# Mutations in a nanobody designed against bacterial acylphosphatase

The target was a bacterial acylphosphatase.

Target sequence: MIAKHLILSGRVQGVGFRDWMVTRARRLALAGWVRNRADGTLEALVAGDAPAVEELLRACRRGPPLADVTDIVETFAEPPAEPGFVKRATG

Starting nanobody, numbered sequentially like the target: QVQLQESGGGLVQAGGSLRLSCAASGSTLRLYNVGWYRQAPGKQRELVAVILKGGPLYADSVKGRFTISRDNAKNTVYLQMDSLRPEDTAVYYCNADDGGRSDEDYWGQGTQVTVSS

All structures and binding changes below are computed predictions, and none was measured in the laboratory.

## Contacts across the CDRs

The first mutant combined N33Q in CDR1, L57W and Y58I in CDR2, and D103F in CDR3. Its modelled interface deteriorated sharply from the baseline, the best design so far. In the starting nanobody, N33 rested on target G14, L57 on target R11 and D103 on target A89, while Y58 grazed target L66. The mutant could not be placed reliably, so no single mutation could be blamed.

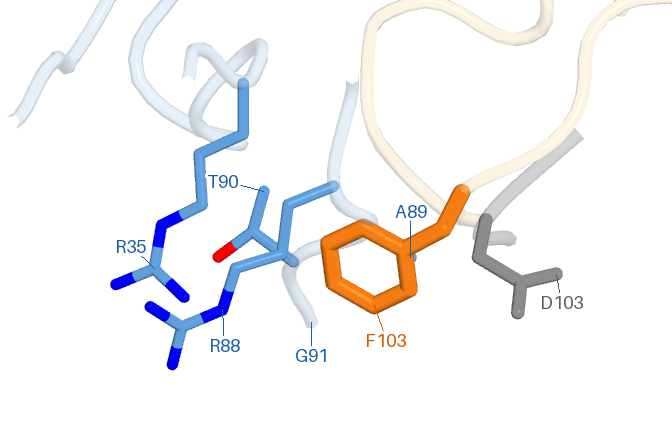
D103F on the earlier pose near target R35, R88, A89 and T90, with the old side chain gray, the new one orange and target residues blue. Here and below, any dashes link polar atoms that lie close in one sampled model; the description keeps to bonds found in a majority of the models.

With N33D, L57F, G99N and G100S, the modelled interface was also much poorer. In CDR3, G99 had lain at the edge of target Q13, N36 and R37, and G100 had shared a main-chain hydrogen bond with target T90. Adding side chains to glycines can restrict a loop, but no dependable pose emerged to show whether that happened.

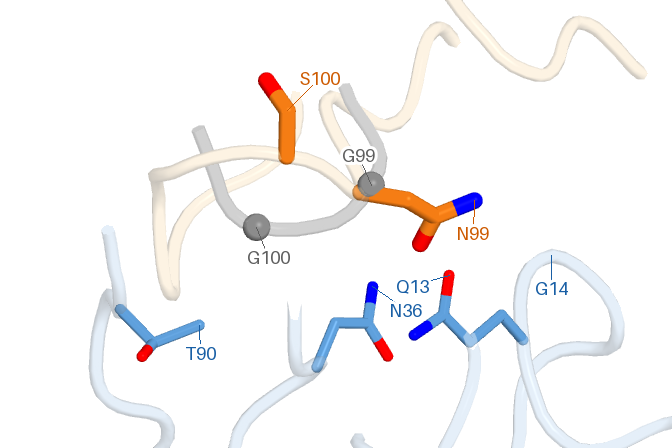
G99N and G100S overlaid on the earlier pose, with target Q13, G14, N36 and T90.

L57I, Y58L, D97R and R101K together caused a large deterioration and left the binding mode unresolved. Nanobody D97 had formed a salt bridge with target R18 and a hydrogen bond with target N36, whereas R101 only brushed target T90. An arginine at 97 would face a like charge, a plausible cause that this mutant did not isolate.

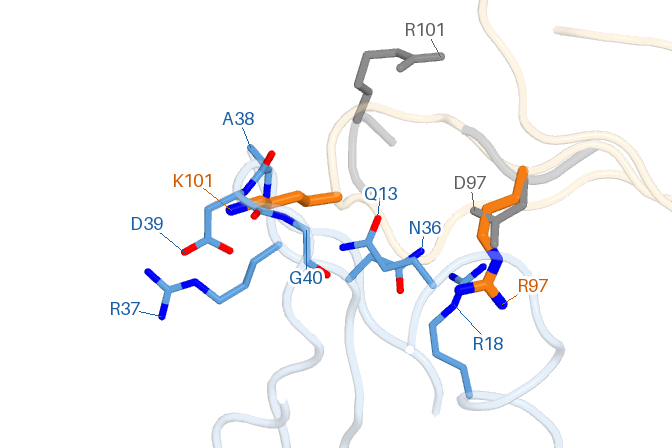
D97R and R101K overlaid on the earlier pose, near target R18 and N36 to G40.

L57P alone worsened the modelled interface, and its placement became uncertain. Leucine can lie along the aliphatic stem of an arginine such as target R11. Proline is shorter and constrains the backbone, and either property may have disturbed this CDR2 contact.

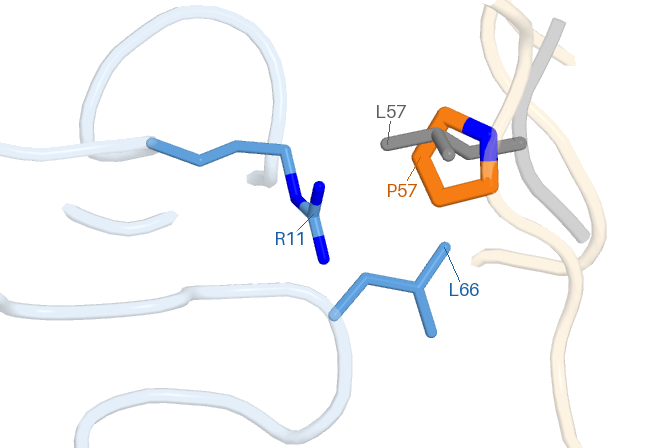
L57P with target R11 and L66.

The modelled interface deteriorated greatly with Y58D, D97S, G99S and G100V, again without a trustworthy pose. Serine at 97 could not preserve the salt bridge to target R18, and valine at 100 added a branched side chain beside target T90. Their contributions remained inseparable from those of the other mutations.

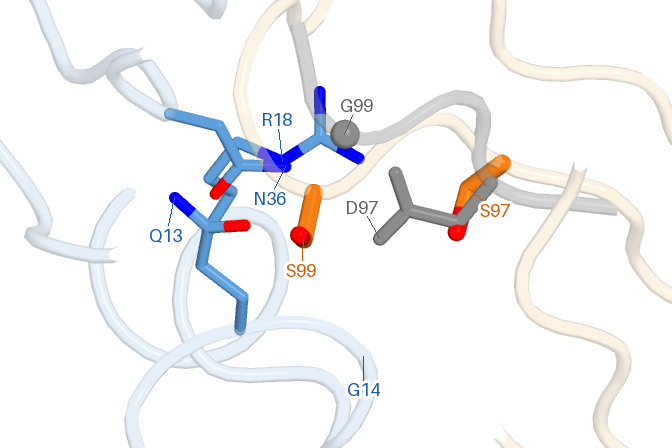
D97S and G99S overlaid on the earlier pose, with target Q13, G14, R18 and N36.

L52W, a single CDR2 mutation, gave a poorer modelled interface. The leucine had sat against target R11 and G14. Tryptophan may have been too bulky for this loop surface, although the mutant's position was too uncertain to confirm a clash. The starting nanobody remained the baseline.

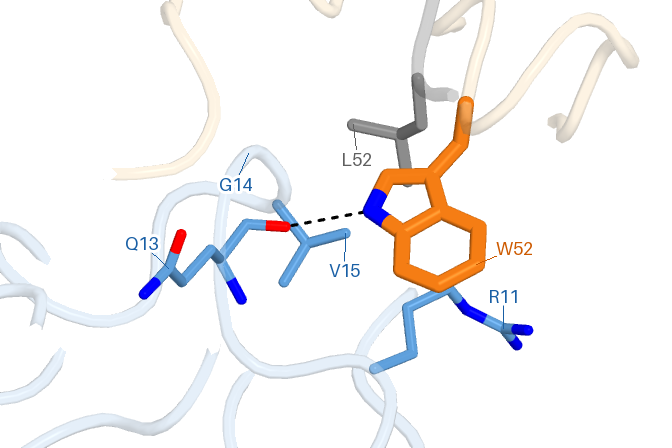
L52W beside target R11, Q13, G14 and V15.

## CDR3 and the surface around target R18, N36 and T90

D103G improved the modelled interface greatly and became the baseline. Where the aspartate had simply leaned on target A89, the glycine backbone hydrogen-bonded to target R18 and T90. Neighboring CDR3 residues gained backbone bonds too: G99 to target N36, G100 to target Q13 and S102 to target T90. Nanobody D97 lost its bond to target N36. The aspartate had apparently kept the loop from settling against these polar groups.

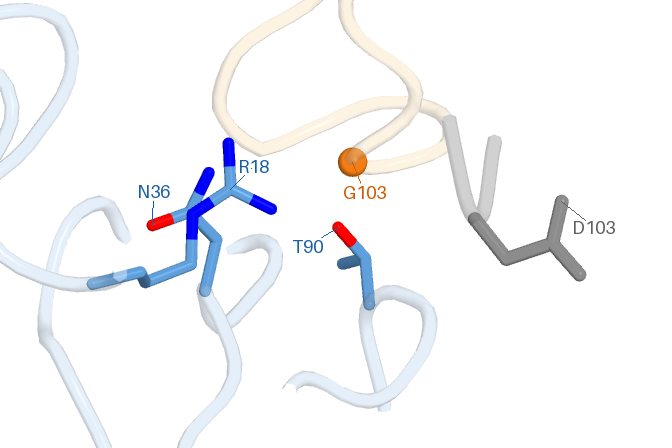
D103G with target R18, N36 and T90, the old binder overlaid on the new pose.

On this baseline, G100S made the modelled interface worse. The serine rested on target A38 in place of the glycine's backbone bond to target Q13, and nanobody S102 lost a bond to target T90. Even a small side chain at 100 seemed to shift the loop.

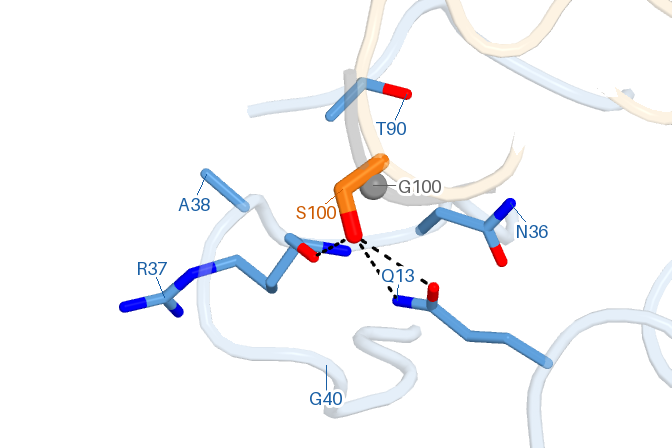
G100S among target Q13, N36, R37, A38 and T90.

A large deterioration followed R30S, G100S, G103D and E104G. Positions 30 and 104 had no persistent contact before or after. The restored aspartate merely skirted target R88 and A89, giving up the bonds to target R18 and T90, and S100 no longer bonded to target Q13. Nanobody G99 and S102 also lost bonds. This agreed with the single mutants at 100 and 103.

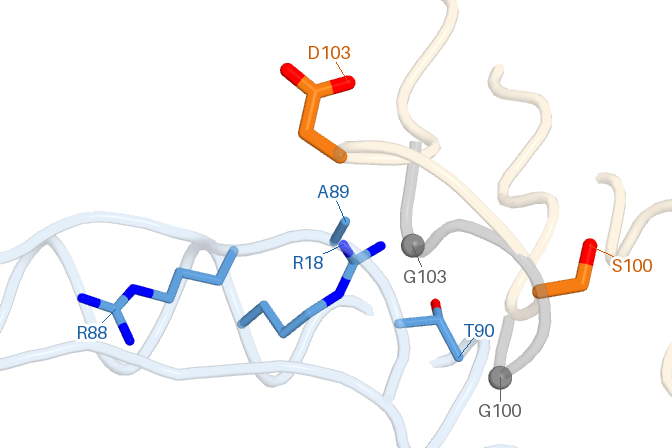
G103D and G100S near target R18, R88, A89 and T90, the old binder overlaid on the new pose.

The mutant carrying D97E, G100S, R101Y and S102D had a poorer modelled interface. The longer E97 kept the salt bridge to target R18 and reached target N36 and the backbone of target G14, while nanobody D105 also paired with target R18. However, positions 100 to 102 lost stable contact, and the bonds from G99 to target N36 and from G103 to target T90 disappeared. Those losses probably outweighed the gains.

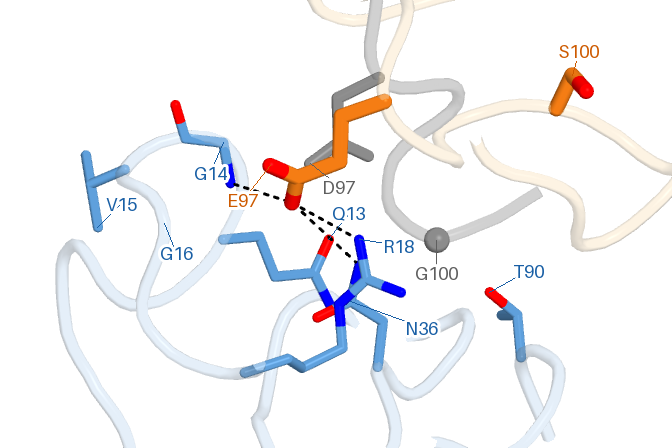
D97E and G100S with target Q13 to G16, R18, N36 and T90.

With G100H alone, the modelled interface deteriorated severely. The histidine found no lasting partner, and the backbone bonds from positions 99, 100 and 102 to target N36, Q13 and T90 were lost. New bonds from nanobody D98 to target N36 and T90 did not compensate. As with serine, the loop appeared to need glycine's small size or conformational freedom here.

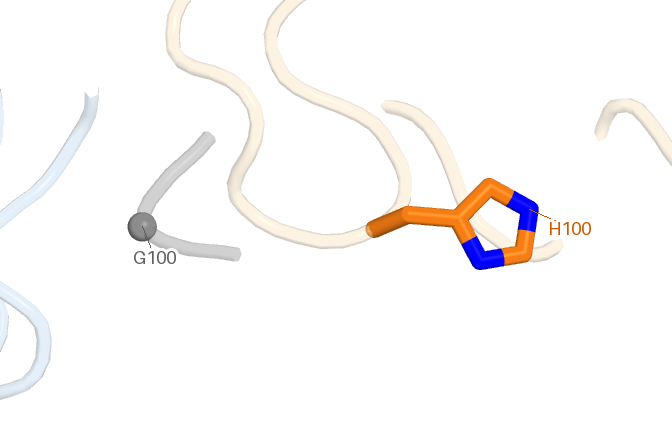
G100H, the old binder overlaid on the new pose, with no target residue near enough to draw.

D97E by itself also worsened the modelled interface. The glutamate retained the salt bridge to target R18 and added bonds to target G14 and N36, and nanobody D105 again paired with target R18. Meanwhile G99, G100 and S102 each lost a backbone bond. In this version of the loop, the extra methylene seemed to improve local contacts at the neighbors' expense.

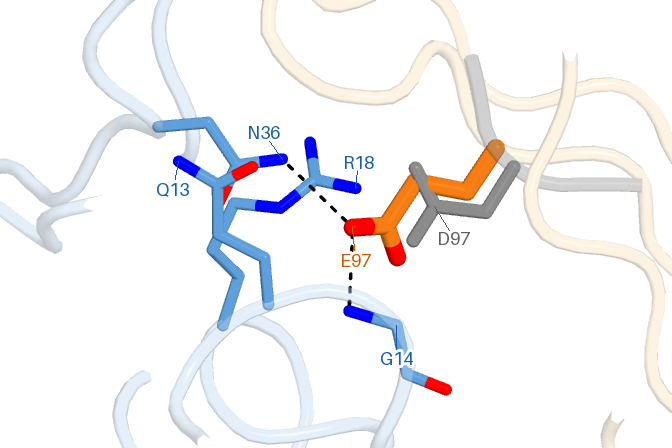
D97E with target Q13, G14, R18 and N36.

L57Y, G99L, G100E and G103E produced a much poorer modelled interface with no credible placement. All the replaced glycines had bonded to the target through their backbones, G99 to both N36 and T90. Large side chains may have disrupted that arrangement, but the simultaneous change opposite target R11 could also have contributed.

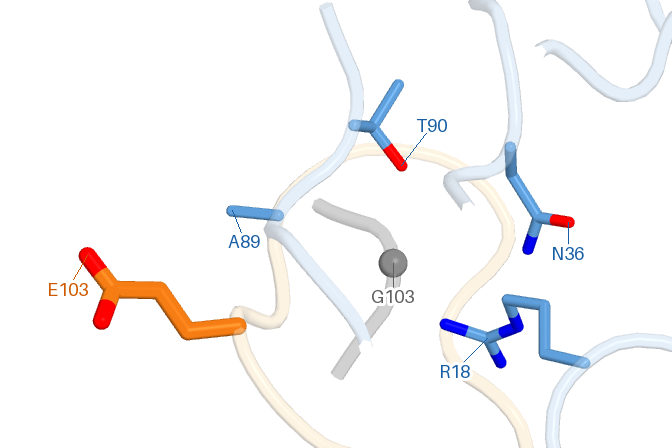
G103E overlaid on the earlier pose, with target R18, N36, A89 and T90.

The modelled interface improved with D97E, G99Q, S102T and G103N, and this mutant became the baseline. N103 kept the backbone bonds to target R18 and T90, added side-chain bonds to both and to the backbone of target N36, and nestled against target R35, N36 and A89. Unlike aspartate, its neutral amide can donate as well as accept hydrogen bonds, which may explain the fit.

E97 bonded to target N36 and the backbone of target G14 and G16 while retaining its salt bridge, and T102 preserved the bonds to target T90. Q99 made only glancing contact, but nanobody D98 now bonded to target N36, and G100 switched from target Q13 to T90. Nanobody D105 gained a salt bridge to target R18 and no longer lay close to the like-charged target D19. Since D97E alone had been unfavorable, the gain probably depended on the accompanying mutations, none of which was isolated.

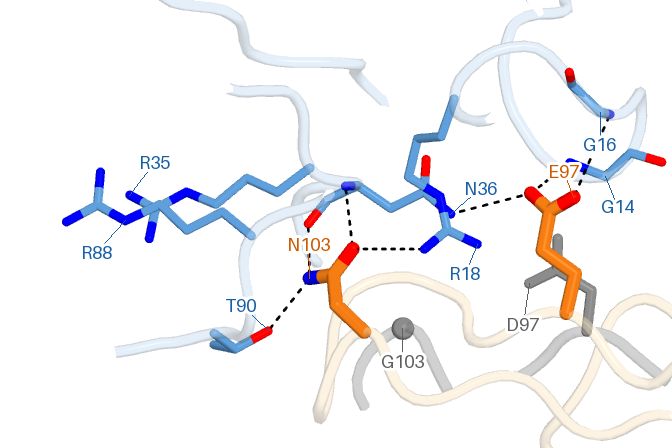
G103N and D97E with target G14, G16, R18, R35, N36, R88 and T90.

## The CDR2 edge and CDR3

A59K left the modelled interface essentially unchanged and was not retained. Alanine and lysine both only skimmed target L66, which offers a charge no partner. Nanobody N103 lost its backbone bond to target R18, with no evident effect on the outcome.

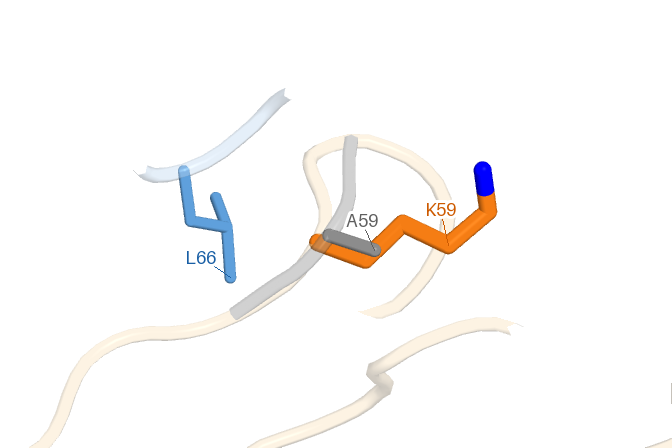
A59K near target L66.

R30S, P56T, T102S and N103G together led to a deterioration. Positions 30 and 56 lacked stable contacts in both forms. G103 kept its backbone bonds but lacked the asparagine's side-chain contacts, and S102 no longer bonded to target T90. Nanobody D98 lost its bond to target N36, E97 stopped resting on target G14, and D105 again lay near target D19. The pattern suggested that T102 and N103 had helped seat the loop, without separating their roles.

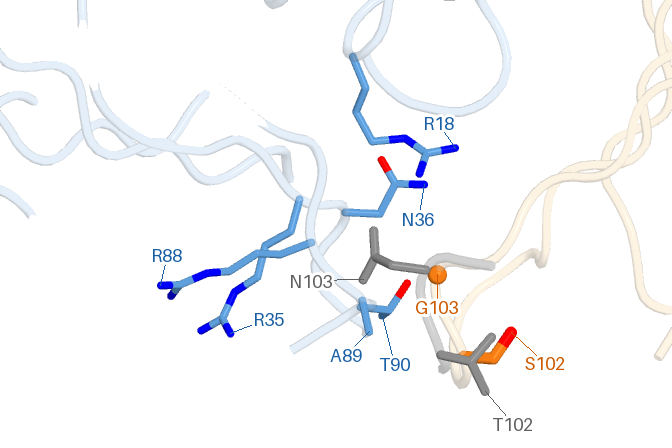
N103G and T102S with target R18, R35, N36 and R88 to T90.

## The complete interface

The best design carried D97E, G99Q, S102T and D103N. Its interface was confidently predicted and greatly improved over the starting model.

Final sequence: QVQLQESGGGLVQAGGSLRLSCAASGSTLRLYNVGWYRQAPGKQRELVAVILKGGPLYADSVKGRFTISRDNAKNTVYLQMDSLRPEDTAVYYCNAEDQGRTNEDYWGQGTQVTVSS

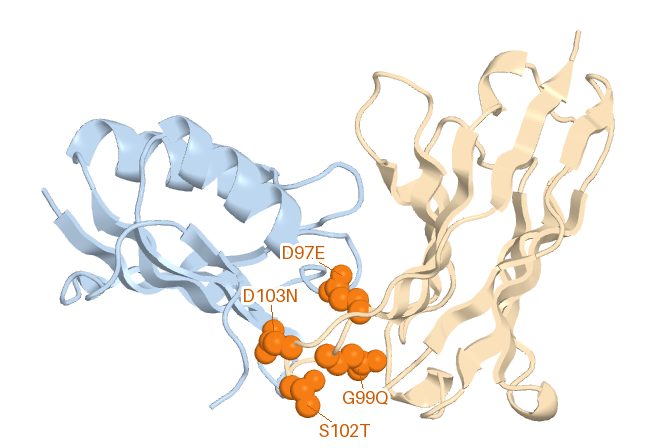
The final complex, with the target pale blue, the nanobody pale orange and side chains differing from the start as orange spheres.

The predictions favored a CDR3 whose backbone could hydrogen-bond closely to target N36 and T90. That meant glycine at nanobody position 100, threonine or serine at 102, and a compact, uncharged residue at 103, with asparagine in the best combination. Acidic side chains at 97 and 105 complemented target R18, and D105 also paired with target K87. Glutamate at 97 was favored only alongside the other loop mutations.

Outside CDR3, the models favored keeping leucines at 52 and 57 against target R11. Nanobody N33 on target G14 and framework L47 on target V15 and L66 completed the interface, although neither was tested alone. The predictions argued against a side chain at 100, aspartate at 103, tryptophan at 52 and proline at 57 and, less directly, against removing the acid at 97.